Mutating a minibinder against a glutaredoxin domain-containing protein

Target sequence: MPKVTIYTTPTCVYCKMTKDFFKENNVTYEEKDVSVDAAARDEMVAKSNQMGVPVIDIDGELTIGFDKERILKLLNINK

Starting binder: DLAEELIDLFRRAAGASPAERRRLRRAARRVRERLPAGGDPYLAILEYFRRRGESEDLFWRIAATAPPRNEEQEVLYFDNQAELFGRYMPLQ

A model of the two together, with the target as the first chain:
């Protein structure tokens, strides 16, 4: 199973969509709330060179925003 | 100031009719496309927050949503931003 980390805020509509998508597909993920966690903010910006959420890290491959096609490809769901 | 203009459009949308929201959404998209750094509005928006003396935590709470990737996401993005800016930075 891939290692999945998602950087989120509680109010971000795309973050909610991403988490719902992961739950529907039984994807285990670690969530980091950048609205309250300054270390997570710094980590996300350092990795992605931008400030928008969600940032989705699948085995070191980043996706910015809810790009369903890219996420499916990285999770190897649509072989 | 494009960031101020963008945020004003979000704040006006909070109480707008469906037809006015569509007009405001299209206007906000045009403003966002003119922002610097290749269409990345976050740096300009964060600077706007700093000029107003708003906390950086508020920026991360309400403004840090990634740009939309398609028309469906344009609607969701605008409605979400209108709700958040209407709640935390209301015109009244």
């Amino acid at each position: 199973m891939p290692k999945v980390t998602i950087y989120t805020t509680p109010t971000c509509v795309y973050c909610k969509m991403t988490k719902d998508f992961f739950k529907e597909n039984n994807v285990t993920y670690e969530e980091k709330d950048v609205s309250v966690d300054a270390a997570a903010r710094d980590e996300m910006v350092a990795k992605s060179n931008q400030m928008g959420v969600p940032v989705i890290d699948i085995d070191g491959e980043l996706t910015i925003g809810f790009d369903k096609e890219r996420i499916l490809k990285l999770l190897n769901i649509n072989k | 100031d494009l960031a101020e203009e963008l945020i004003d459009l979000f704040r006006r949308a909070a109480g707008a009719s469906p037809a006015e929201r569509r007009r405001l959404r299209r206007a906000a998209r045009r403003v966002r496309e003119r922002l610097p750094a290749g269409g990345d509005p976050y740096l300009a928006i964060l600077e706007y927050f700093r000029r107003r003396g708003e906390s950086e935590d508020l920026f991360w709470r309400i403004a840090a949503t990634a740009p939309p990737r398609n028309e469906e996401q344009e609607v969701l993005y605008f409605d979400n931003q209108a709700e958040l800016f209407g709640r935390y930075m209301p015109l009244q």

Every structure and binding outcome here is a computer prediction, and none has been measured.

Mutant 1. Q: Is Ala64→Asn + Tyr77→Leu harmful or helpful to the complex? A: Helpful, as predicted against the starting binder. In a binder loop, Asn64 keeps alanine's backbone hydrogen bonding with target Val53, and its amide also reaches the backbone of target Met51. Helical Leu77 only brushes target Val13 and Tyr14, while binder Trp60 loses its packing on target Val34 and Met44. The added hydrogen bond may explain the gain, though neither mutation is tested alone. This becomes the template, the best design so far, on which the next mutant is built.

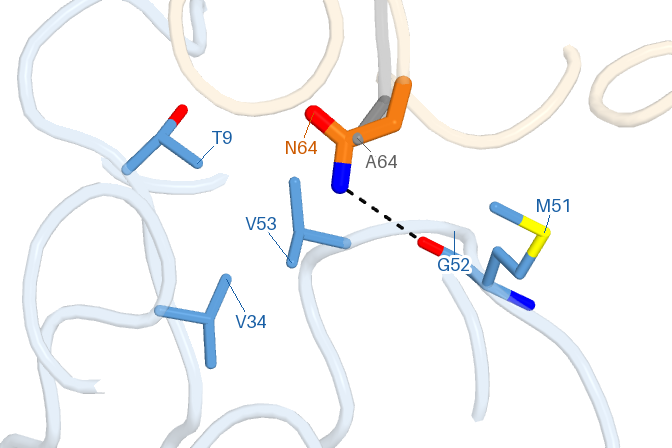
Ala64→Asn near target Met51, Gly52 and Val53, with the old side chain gray, the new one orange and target residues blue. Only one of the repeated predictions is pictured each time, with dashes for its possible hydrogen bonds; the text counts only contacts that most of the models share.

Mutant 2. Q: Should I prioritize Gln73→Met when choosing which binders to make? A: Yes; predicted binding rises. In the binder's fifth helix, Gln73 packs on target Tyr14 and hydrogen-bonds to the backbone of target Phe66. Methionine trades that bond for packing on Phe66, keeping both the packing and the backbone hydrogen bond with Tyr14. A flexible, nonpolar chain seems to suit these aromatic neighbors. Met73 joins the template.

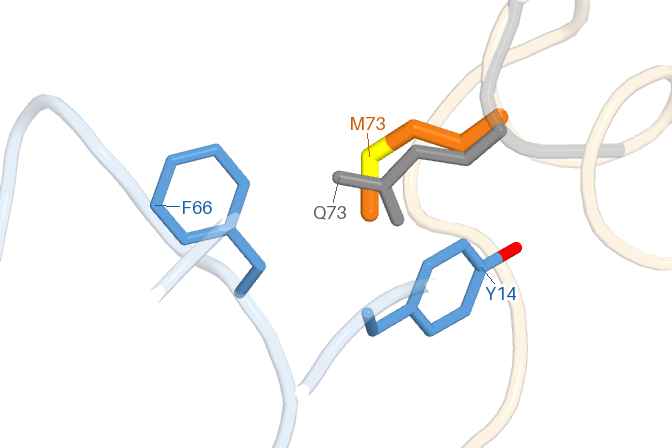
Gln73→Met beside target Tyr14 and Phe66.

Mutant 3. Q: What is the call on Asp57→Ser + Arg69→Gln: keep, cut, or indifferent? A: Cut; modelled binding worsens. Binder Asp57, in the fourth helix, only grazes target Arg41 in the template, and serine makes no lasting contact. In the following loop, Gln69 still rests against target Asp67 but cannot form arginine's salt bridge. Losing that charge pair is the likelier cost, although the mutations are not separated.

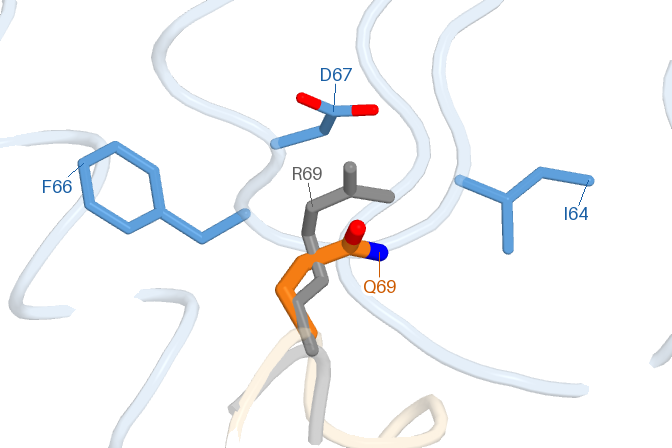
Arg69→Gln with target Ile64, Phe66 and Asp67.

Mutant 4. Q: Would Asn80→Gln be considered an affinity-maturing change? A: No, it sharply erodes predicted affinity. From the binder's fifth helix, Asn80 packs on target Val13 and hydrogen-bonds to its backbone. Glutamine keeps both interactions, adding a bond to the backbone of target Thr11 and packing on target Cys12. These contacts do not explain the drop; perhaps the longer side chain fits only with strain.

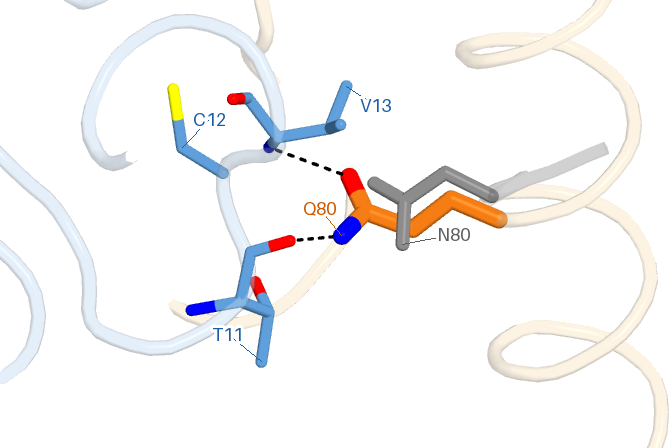
Asn80→Gln beside target Thr11, Cys12 and Val13.

Mutant 5. Q: Is the Leu43→Ala + Met73→Arg variant a weaker or stronger partner for the target? A: Much weaker, the prediction suggests. In the binder's third helix, alanine hardly reaches target Met51, on which Leu43 packs. Arg73 gives up methionine's hold on target Tyr14 and Phe66. New contacts form elsewhere, but binder Arg69 leaves target Asp67 and binder Leu76 leaves target Met17. A charge at the aromatic patch plausibly shifts the pose, though Ala43 may contribute.

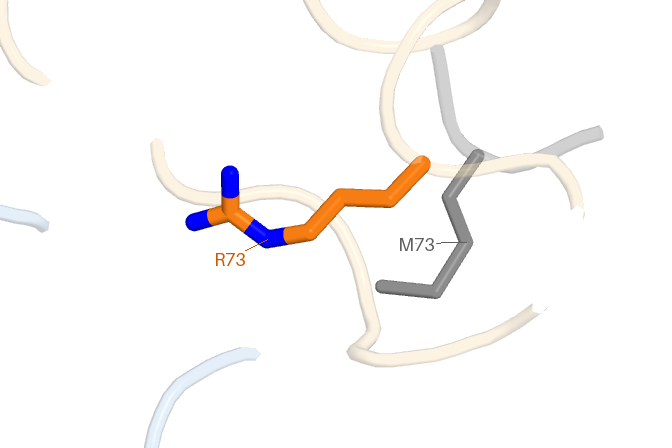
Met73→Arg, with the old binder laid onto the new pose and no target residue near enough to draw.

Mutant 6. Q: Does Ile62→Val + Thr65→Ser help or harm the complex? A: It does considerable harm in the model. Helical Ile62 makes only glancing contact with target Thr11, and valine makes none that persists. The binder's loop residue Thr65 packs on target Cys12 and Tyr14, whereas serine, lacking the methyl group, merely skims the surface. Binder Tyr42 also comes off target Met51 and Gly52, and binder Asn64 loses its bond to Met51. Position 65 may need nonpolar bulk to seat the loop, but Val62 cannot be excluded as a cause.

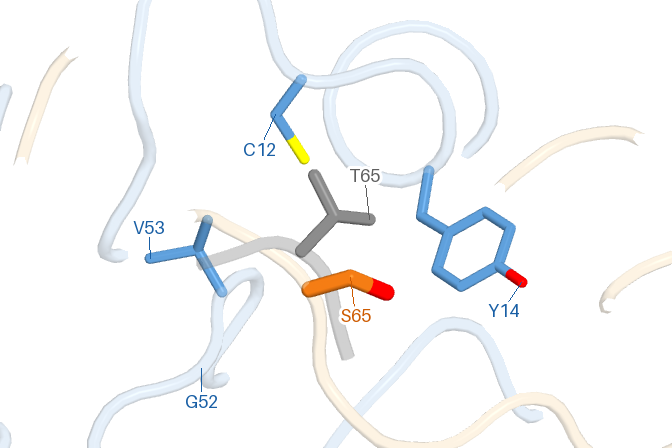
Thr65→Ser among target Cys12, Tyr14, Gly52 and Val53.

Mutant 7. Q: Does Leu77→Ile deserve priority among the binders to make? A: No; computed binding falls steeply. Both isomers pack on target Tyr14, as leucine now does in the template. With isoleucine, however, binder Met73 loses its backbone hydrogen bond to Tyr14 and its packing on target Phe66, settling against target Met17. Isoleucine branches at the beta carbon, right beside the backbone, which may disturb the helix and the neighbor one turn away.

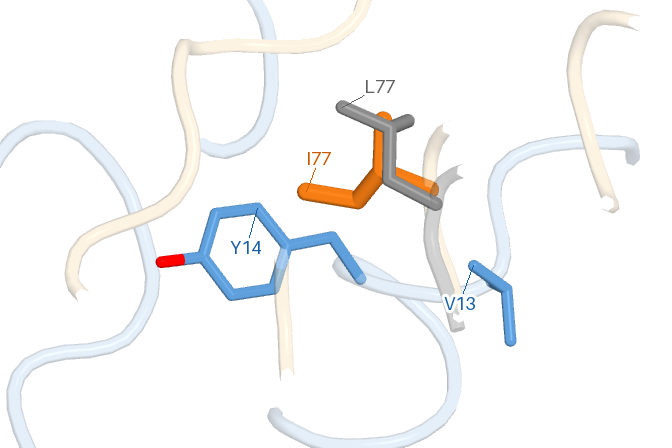
Leu77→Ile next to target Val13 and Tyr14.

Mutant 8. Q: Keep, cut, or indifferent on Leu43→Met + Pro67→Ala? A: Cut; predicted binding is far worse. In the template, binder Leu43 lies against target Met51, and binder Pro67 lightly touches target Tyr14. The mutant cannot be placed reliably on the target, so its contacts offer no explanation. Removing proline might loosen the binding loop, but that is conjecture with both residues changed.

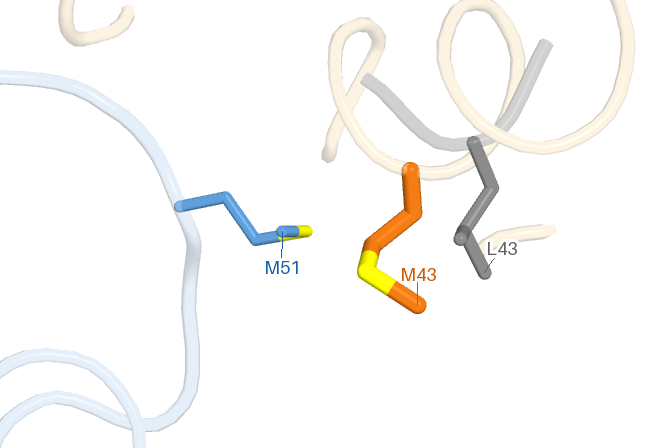
Leu43→Met with target Met51.

Mutant 9. Q: Does Met73→Ile + Leu77→Val mature affinity? A: No, modelled affinity drops a long way. Both new residues pack on target Tyr14, but Ile73 lacks methionine's backbone hydrogen bond to it and contacts target Met17 in place of Phe66. Binder Leu76 loses Met17. Both replacements are beta-branched, so the result echoes mutant 7 and suggests that nonpolar character alone is insufficient in this helix.

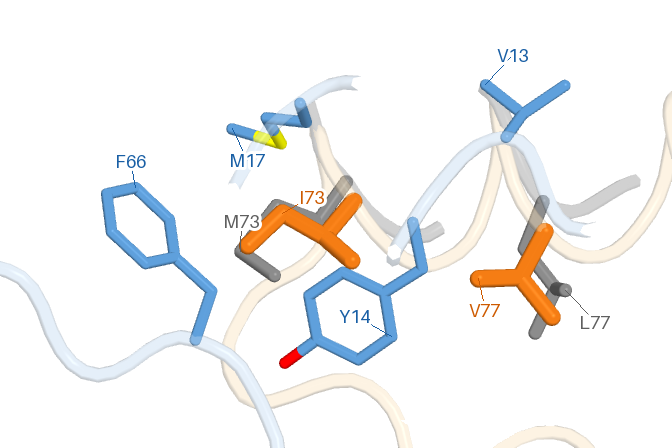
Met73→Ile + Leu77→Val with target Val13, Tyr14, Met17 and Phe66.

Mutant 10. Q: Does Asn64→Leu + Arg69→Tyr make a weaker or stronger partner? A: Far weaker, by prediction. No trustworthy binding arrangement emerges, so only the chemistry can guide us. Leucine has no amide to offer the backbone of target Met51, and tyrosine has no positive charge for target Asp67. Either loss in the binder's loop could matter.

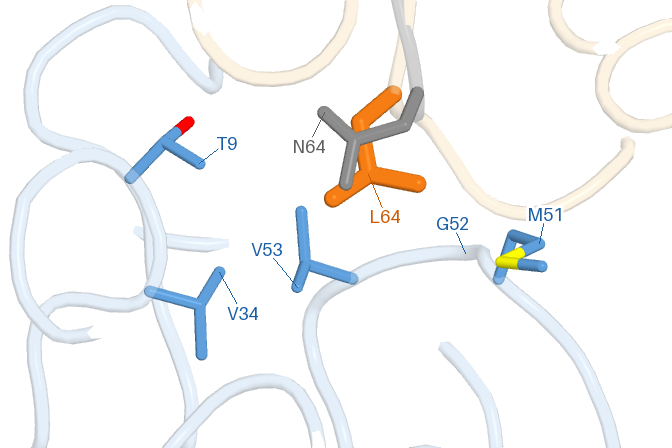
Asn64→Leu near target Met51, Gly52 and Val53.

Mutant 11. Q: Is Asp40→Asn + Phe59→Leu helpful or harmful? A: Very harmful in the calculation. Binder Asp40, in a loop, and Phe59, in the fourth helix, each sit just at the edge of target Met51 in the template. Such faint contacts do not account for the result, and the mutant's placement is too uncertain to inspect. The charge or the ring may support the binder's own structure.

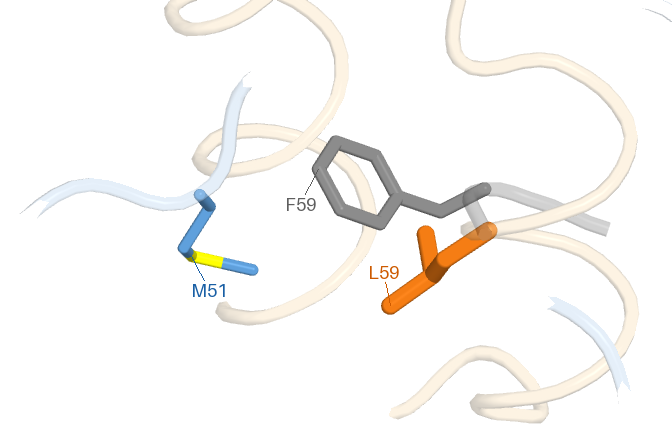
Phe59→Leu with target Met51.

Mutant 12. Q: Should Asn64→Ser + Arg69→Ala be near the front of the queue? A: No; expected binding falls substantially. Ser64 preserves the hydrogen bonds to the backbones of target Met51 and Val53, but Ala69 no longer engages target Asp67. Binder Thr65 also slips off target Tyr14. As in mutant 3, the missing salt bridge is a reasonable suspect, though serine's effect is not isolated.

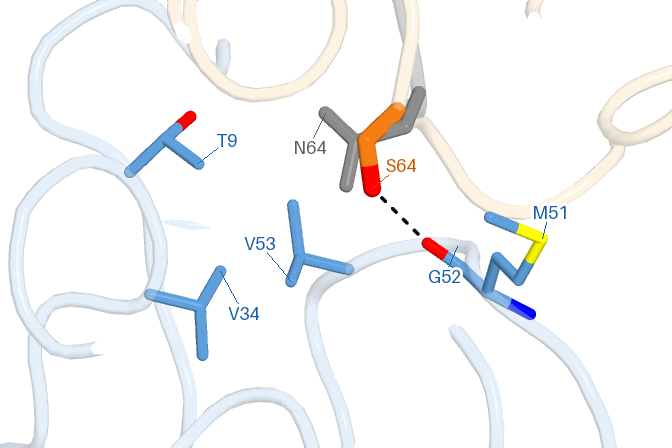
Asn64→Ser near target Met51, Gly52 and Val53.

Mutant 13. Q: What is the verdict on Trp60→Asp + Ala66→Trp? A: Cut; computed binding worsens greatly. From the template's fourth helix, Trp60 spreads across target Val34, Arg41 and Met51, while loop residue Ala66 pairs its backbone with target Val53. The model finds no dependable fit for the mutant. Aspartate cannot replace a broad aromatic surface, and tryptophan might crowd the backbone pairing, but neither explanation can be checked here.

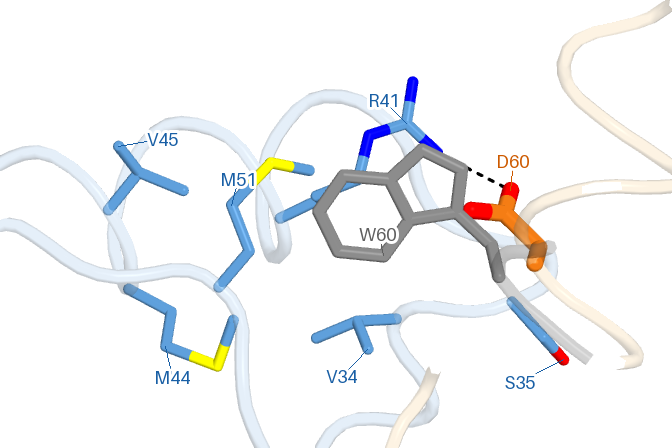
Trp60→Asp among target Val34, Arg41, Met44 and Met51.

Mutant 14. Q: Would Ala66→Gln + Arg69→Tyr count as affinity maturation? A: No, predicted affinity erodes badly. Gln66 retains the pairing with target Val53, hydrogen-bonds to target Gln50 and the Gly52 backbone, and packs more widely. Tyr69 bonds to the backbone of target Ile64 and lies along target Gly65, Phe66 and Asp67. Yet the salt bridge disappears, as does the bond from binder Asn80 to target Val13. The new contacts apparently fail to compensate for these losses or for possible crowding.

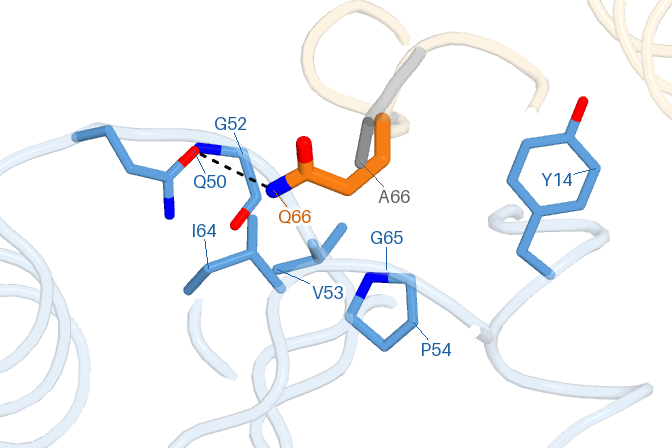
Ala66→Gln among target Gln50, Gly52, Val53, Ile64 and Gly65.

Mutant 15. Q: Is the Ile62→Lys + Arg69→Gln variant a stronger or weaker partner? A: Much weaker, it appears from the model, which leaves its position on the target unresolved. Gln69 again removes the charge that pairs with target Asp67. Lysine puts a charge at a nonpolar helical position that scarcely meets target Thr11. Since mutant 3 also carries Gln69 and suffers less, Lys62 may add damage of its own.

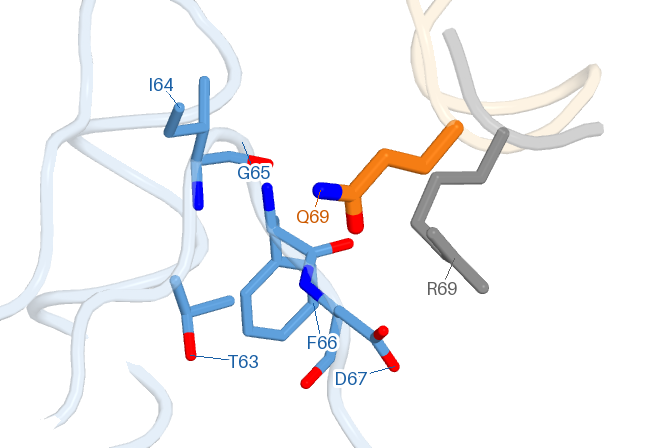
Arg69→Gln near target Ile64, Phe66 and Asp67, with the mutant laid onto the template's pose.

Mutant 16. Q: Does Leu43→Asp + Thr65→Ile harm or help the complex? A: It helps, according to the prediction. Asp43 keeps only a trace of leucine's contact with target Met51. Ile65 packs on target Cys12 and Tyr14 as threonine does, but with a larger, fully nonpolar side chain, and binder Leu76 gains packing on target Val13. Better filling at position 65 would agree with mutant 6, although the credit belongs to the pair. Both mutations enter the template.

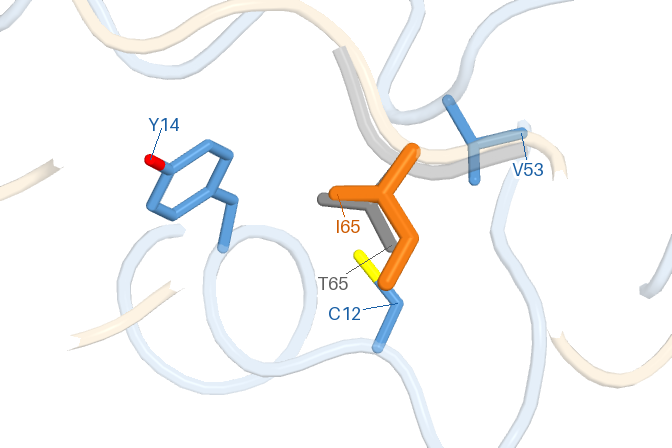
Thr65→Ile beside target Cys12, Tyr14 and Val53.

Mutant 16 is the best design overall, carrying Leu43→Asp + Ala64→Asn + Thr65→Ile + Gln73→Met + Tyr77→Leu. Its predicted binding is far better than the starting binder's, and its interface is modelled with confidence.

Final binder: DLAEELIDLFRRAAGASPAERRRLRRAARRVRERLPAGGDPYDAILEYFRRRGESEDLFWRIANIAPPRNEEMEVLLFDNQAELFGRYMPLQ

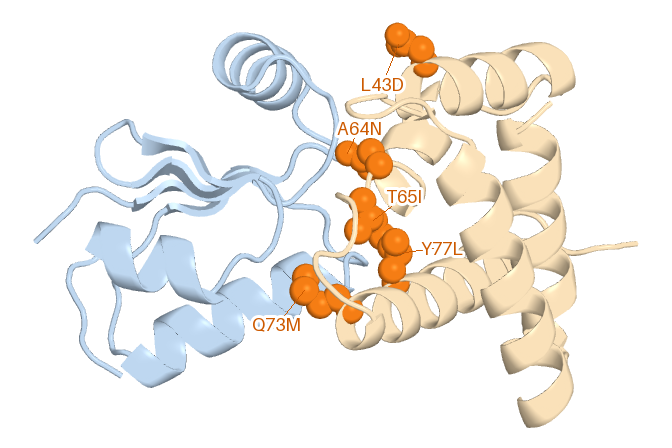
The final complex, with the target pale blue, the binder pale orange and side chains that differ from the start as orange spheres.

What does this target want from a binder? The predictions favor nonpolar cover for target Cys12, Val13, Tyr14, Met17 and Phe66, supplied by binder Ile65, Met73 and Leu76, with leucine at 77. They also favor a loop whose positions 64 and 66 pair backbones with target Val53, with Asn64 bonding to the Met51 backbone and a small alanine at 66. Binder Asn80 provides a short amide for the backbones of target Thr11 and Val13. Aromatic Tyr42, Phe59 and Trp60 pack on target Met51, while binder Arg69 and Asp57 form salt bridges with target Asp67 and Arg41, respectively.

The clearest things to avoid, each predicted to hurt on its own, are glutamine at binder position 80 and isoleucine at 77. Paired mutations argue more tentatively against removing Arg69, Trp60 or Pro67, shrinking position 65, enlarging 66, or putting a charged or beta-branched residue at 73. Throughout, the predictions favor a good fit over simply adding contacts.